User: The target is the cell shape determination protein CcmA from Erythrobacter, possibly a single domain of it: MSNPERLPTNGEFSGMARGDVLVPAGADIEISGMIGGDVIVEAGAKAHISGMVRGKVIDLGGEVRVTGMTG
The starting design is a 94-residue minibinder: SRRRIKRAVERIVEEGETEEQIDRVIDELGISTVETYVQLFQAVGKAVVRAKEERDEKAKNTLKAFVYVLIRRVKDLDDELFKNAPFMLRKLNQ

Computed backbone of the complex, before any changes:
């Protein structure tokens, strides 16, 4: 079991993450980069997915907007 | 630069360029590192979304050609980056 990578709490992630990533509670972030696994969105987080997510977006009670591509 | 890459991708799609022409543009842009390929993949990904939203079959065909060029260039460069190419191809074929 791999621990998800924690993304910054705000701004834009435009890089490449090889596995799962976590958007933590209180975050307000745009993911414009490439995510190899799932994006896990905690309650109280906001995520705008404008890049590529090869896995699933797992929304645990946050706010998710998808304008890019997901698995 | 990201702006140069974005504009080049837009032109390639608009003009319906061939794989050979796409190869030349990538060379002219100086794209040779994982970091610059990440920027190129991001620009191509945005073009894929746009082509699908607009149901632009010509753009989709050009983007398939683009993705085949990317596959050949990155398959031995970075395994994680490479996986995004067949992902985009699946999206273009949907």
How does it sit?

Advisor: Every structure and outcome here is computed, not measured. Binder helices 3 and 5 lie against methionine-rich target loops. The binder's V38, F41, V48, V49, L81, F87 and M88 cover the target's M16, M34, M52 and M69. Along helix 5, E80, K83 and N84 meet target R54, and K91 hydrogen-bonds to the target backbone at T70.

User: What does V38I+E80N+K91E do in the first round?

Advisor: It ranks far worse than the start, which remains the running best. I38 adds contact with target G15, but N80 trades the salt bridge to target R54 for backbone hydrogen bonds, and E91 loses the hydrogen bond to target T70. These polar losses may matter, though their effects cannot be separated.

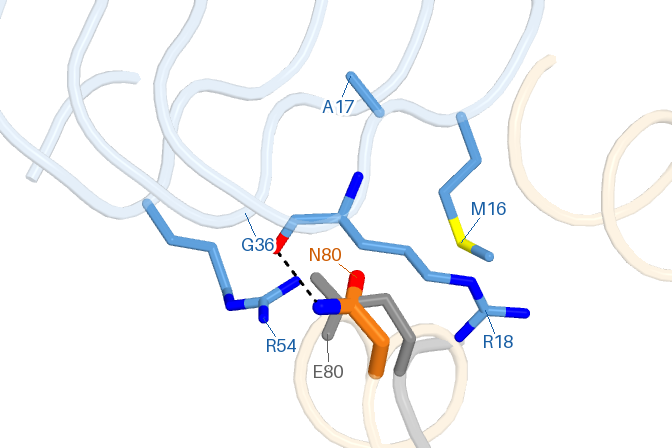
E80N near target M16, R18 and R54, with the old side chain gray, the new one orange and target residues blue. The close-ups each come from a single predicted structure, whose polar contacts are dashed; some don't hold up in repeat predictions, and the text doesn't count them.

User: What about K83L?

Advisor: It ranks better and becomes the running best. Lysine places a positive charge beside target R54. Leucine probably relieves that repulsion while still fitting against the arginine, and binder N84 gains contact with target M52.

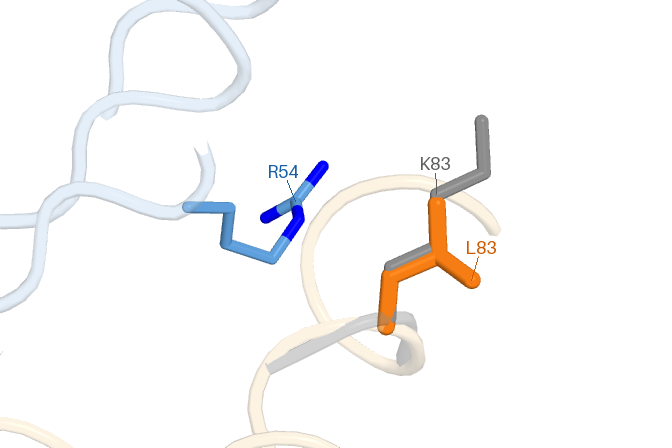
K83L beside target R54.

User: And D78N+E80D+L83I on top of that?

Advisor: The combination underperforms badly in silico and is dropped. Neutralizing binder loop residue 78 removes its salt bridge to target R18. The shorter D80 pairs with that arginine instead of target R54, while I83 still touches R54. Contacts with target M52 and M69 also disappear, suggesting a wider disturbance.

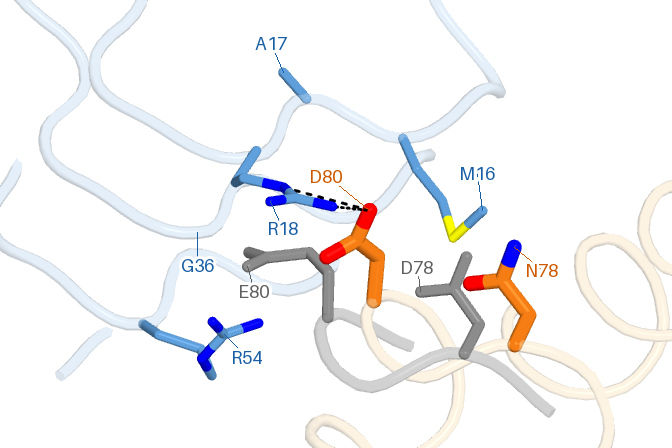
E80D and D78N near target M16, R18 and R54.

User: How does F41W+Q42H+E80D fare?

Advisor: It is far inferior by the score. On helix 3, W41 extends from target M34 to M52, and H42 turns a glancing contact into a hydrogen bond with the target's S32 backbone. D80 bridges target R18 and R54, although binder N84 loses its hydrogen bond to R54. The mostly richer contacts do not explain the drop.

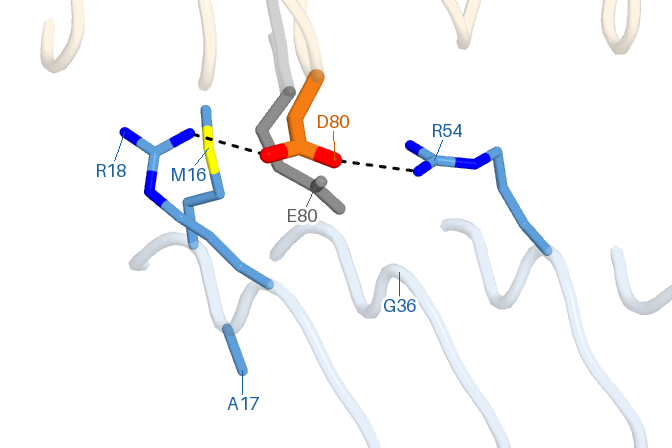
E80D near target M16, R18 and R54.

User: What happens with F41M?

Advisor: This ranks far worse than the running best. Methionine still touches target M34, but binder V48 loses target M69 and binder N84 loses target M52. Phenylalanine's flat, rigid ring may brace the interface in a way a flexible chain cannot.

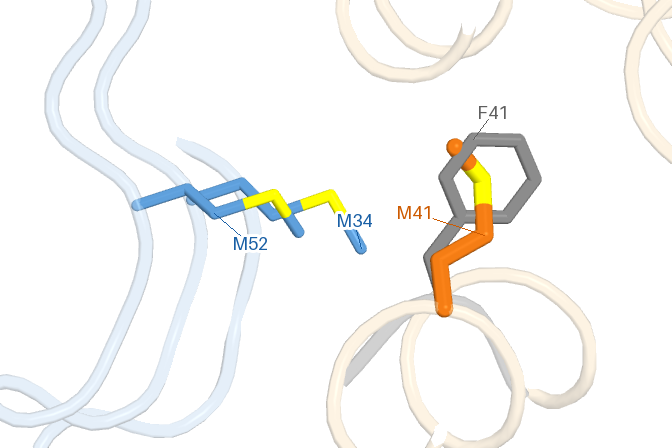
F41M near target M34 and M52.

User: And V34H+D78E+E80D?

Advisor: It underperforms by a wide margin in silico. Binder position 34, on helix 3, only grazes target M16 either way, and D80 retains the glutamate's contacts. E78 keeps its charge but loses the salt bridge to target R18, so side-chain length may matter there. Binder V48 also leaves target M69.

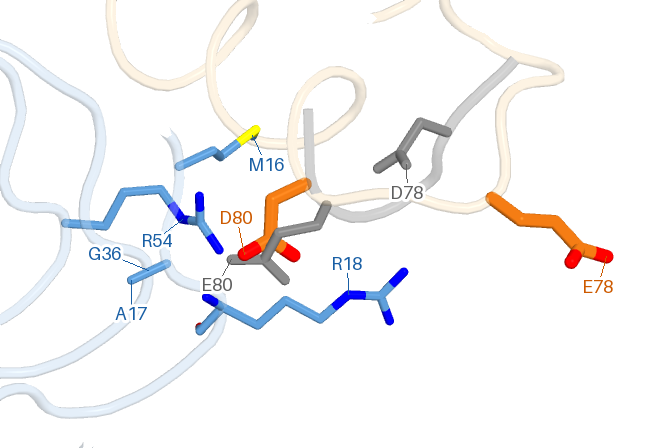
E80D and D78E near target M16, R18 and R54.

User: What comes of F41L+E80D+F87N?

Advisor: It ranks far worse, and the prediction cannot place the binder reliably, so its contacts are unknown. It removes F41's ring from target M34 and F87's from the surface around target M52 and M69. Losing that hydrophobic cover is a plausible cause.

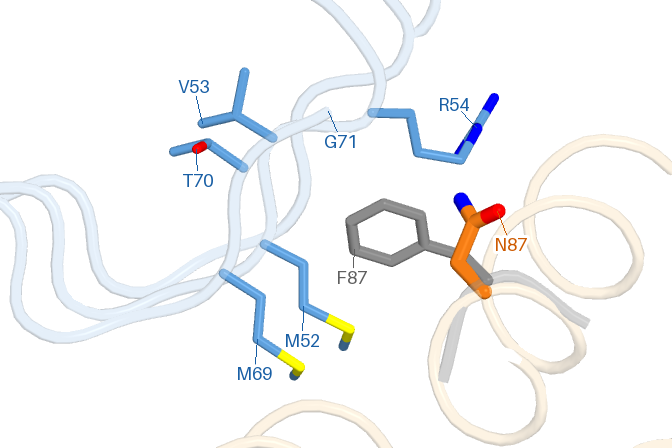
F87N near target M52, R54 and M69, with the variant laid onto the earlier design's pose.

User: How does L83V compare?

Advisor: By the score, it is far inferior. Valine still touches target R54, and binder E80 gains a salt bridge to target R18, but binder V49 and N84 lose target M69 and M52, respectively. Being uncharged is apparently not enough here. Valine is shorter than leucine and branches near the backbone, which suits a helix less well.

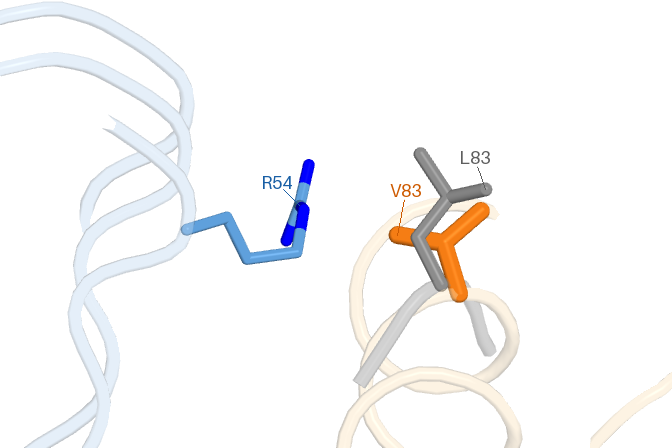
L83V beside target R54.

User: What about G45M, on helix 3?

Advisor: It ranks worse. Glycine just brushes target M69, whereas methionine presses against target G51, M52 and M69. The added contact does not explain the decline, though the side chain may crowd a tight space.

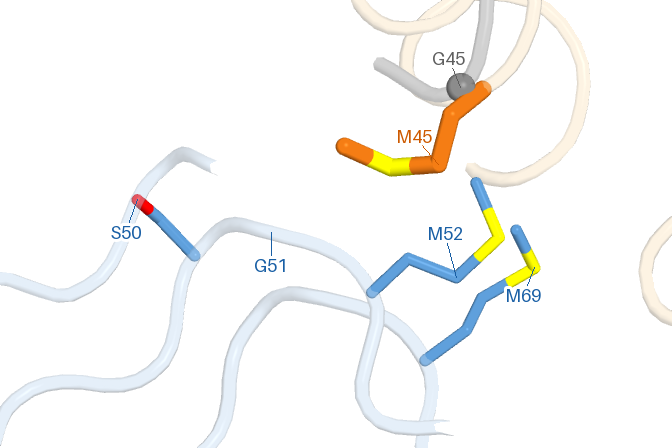
G45M near target G51, M52 and M69.

User: And E80L?

Advisor: It underperforms heavily in silico, so the K83L design stays the running best. Leucine touches target M16, G36 and R54, but loses target R18 and cannot form the salt bridge. Binder N84 loses its hydrogen bond to R54, and binder F87 leaves target M52 and R54. This spot between arginines probably prefers a polar group.

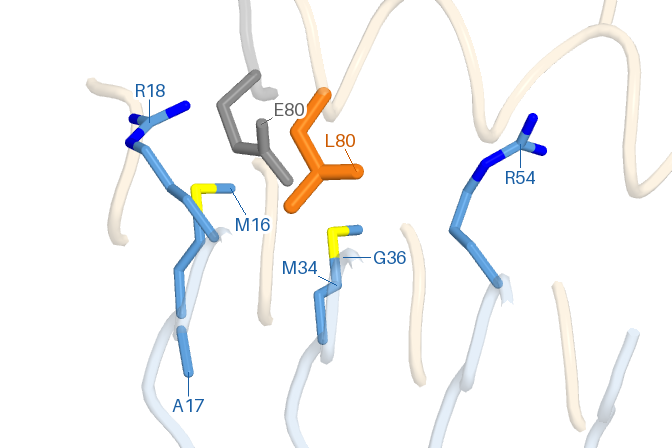
E80L near target M16, R18, G36 and R54.

User: What does S1R+F41I+L83G do?

Advisor: It ranks far worse. The binder's first residue has no lasting target contact in either form. I41 still meets target M34, but G83 hardly reaches target R54, and binder L81 and N84 lose target M34 and M52, respectively. Thinner packing and glycine's tendency to loosen helices could both contribute.

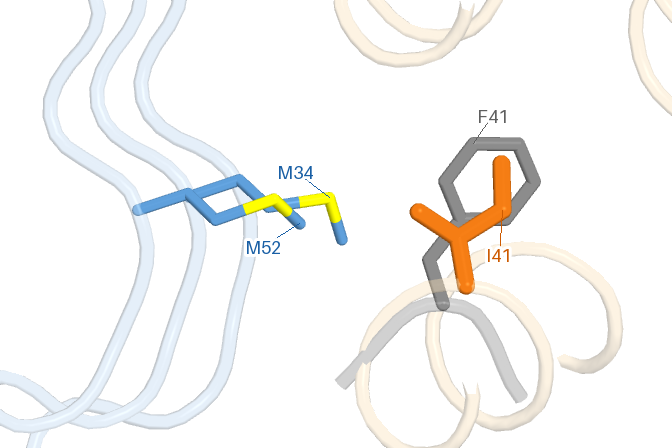
F41I near target M34 and M52.

User: How does N84F fare?

Advisor: It outperforms the running best in silico and replaces it. Asparagine touches target M34 and M52 and hydrogen-bonds to R54. Phenylalanine gives up that bond but spreads across target M16, M34, I35, G36, M52 and R54. An aromatic face suits methionines, and the broader burial probably outweighs the lost bond and binder L81's lost contact with M34.

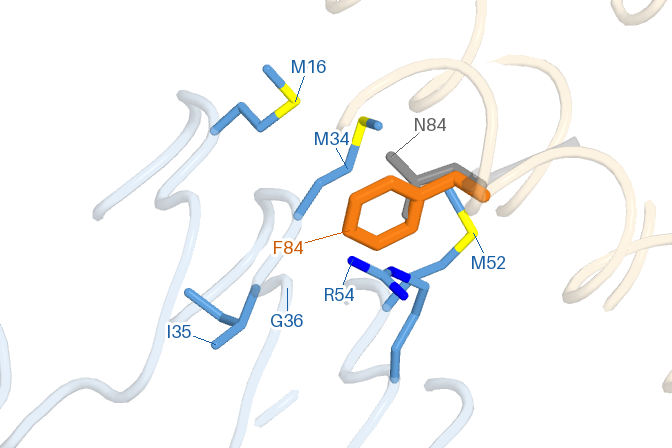
N84F among target M16, M34, I35, G36, M52 and R54.

User: And S32T+Q42E+E80T?

Advisor: The trio is superior by the score, and all three mutations carry forward. Binder loop position 32 stays without a stable target contact. E42 hydrogen-bonds to the target backbone at G15, where glutamine uses S14 and S32, and stays against target G33 and M34. T80 exchanges the salt bridge to target R54 for a hydrogen bond to R18, keeping contact with M16. That bridge appears dispensable here, but no single mutation can be credited.

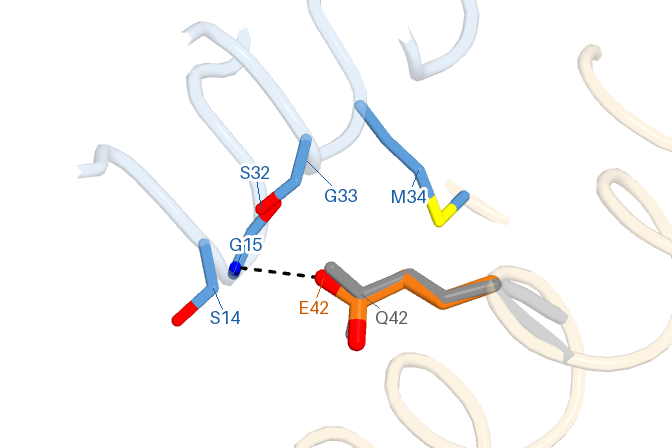
Q42E near target S14, G15, S32, G33 and M34.

User: What about V48L?

Advisor: It ranks about the same and is not kept. Both hydrophobic side chains rest on target M69, so the extra carbon seems to add little. Binder L81 regains target M34, while binder F84 loses target M16.

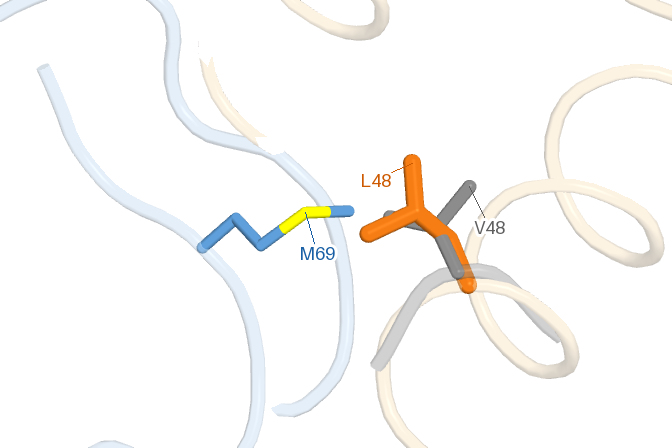
V48L beside target M69.

User: How does F87W compare?

Advisor: It is roughly level by the score, so phenylalanine stays. Both rings cover target M52, V53, R54, M69 and T70, suggesting that either fills the site adequately. Nearby changes, including a hydrogen bond from binder K91 to the target's G71 backbone, bring no clear gain.

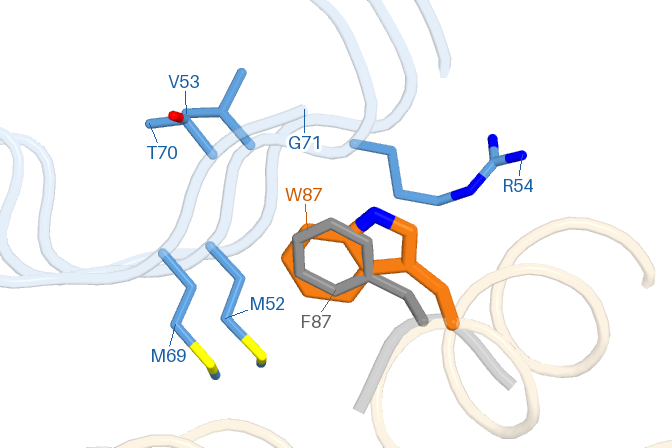
F87W near target M52, V53, R54, M69 and T70.

User: And K91R?

Advisor: In silico it essentially ties with the running best, which stands. Arginine, like lysine, lies against target M69 and hydrogen-bonds to the T70 backbone. A long chain with a donor at its tip seems to serve either way.

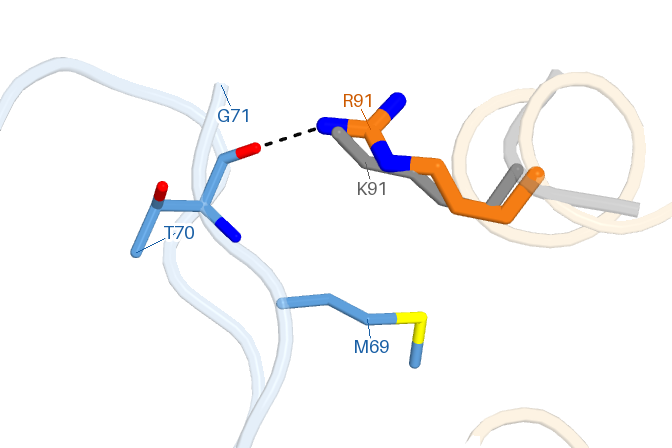
K91R near target M69, T70 and G71.

User: Which design is best overall?

Advisor: The one carrying S32T+Q42E+E80T+K83L+N84F ranks far better than the start and has a confidently predicted interface: SRRRIKRAVERIVEEGETEEQIDRVIDELGITTVETYVQLFEAVGKAVVRAKEERDEKAKNTLKAFVYVLIRRVKDLDDTLFLFAPFMLRKLNQ

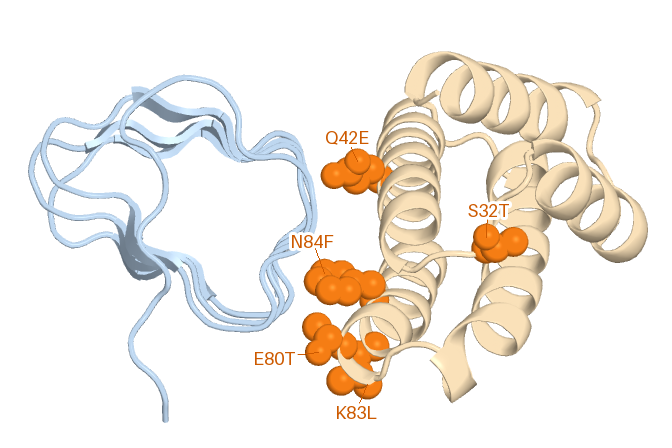
The final complex, with the target pale blue, the binder pale orange and side chains that differ from the start as orange spheres.

User: What does this target want from a binder?

Advisor: The predictions favor hydrophobic cover for its methionines. That means phenylalanine at binder positions 41 and 84 and either phenylalanine or tryptophan at 87, supported by V38, V49, L81, M88 and valine or leucine at 48. Beside target R54, they favor leucine at binder position 83.

Around that core, the favored design offers polar partners: D78 and T80 for target R18, and E42 and lysine or arginine at 91 for the target backbone. Support for D78, T80 and E42 individually is less certain, because the comparisons involve combined mutations.

In the binder, the predictions argue against lysine or valine at 83, leucine at 80, and methionine at 41 or 45. Every tested replacement of F41 belongs to a far worse design, though only methionine is tried alone. Additional contacts do not by themselves mean stronger predicted binding; the size, shape and polarity of each side chain appear to matter more.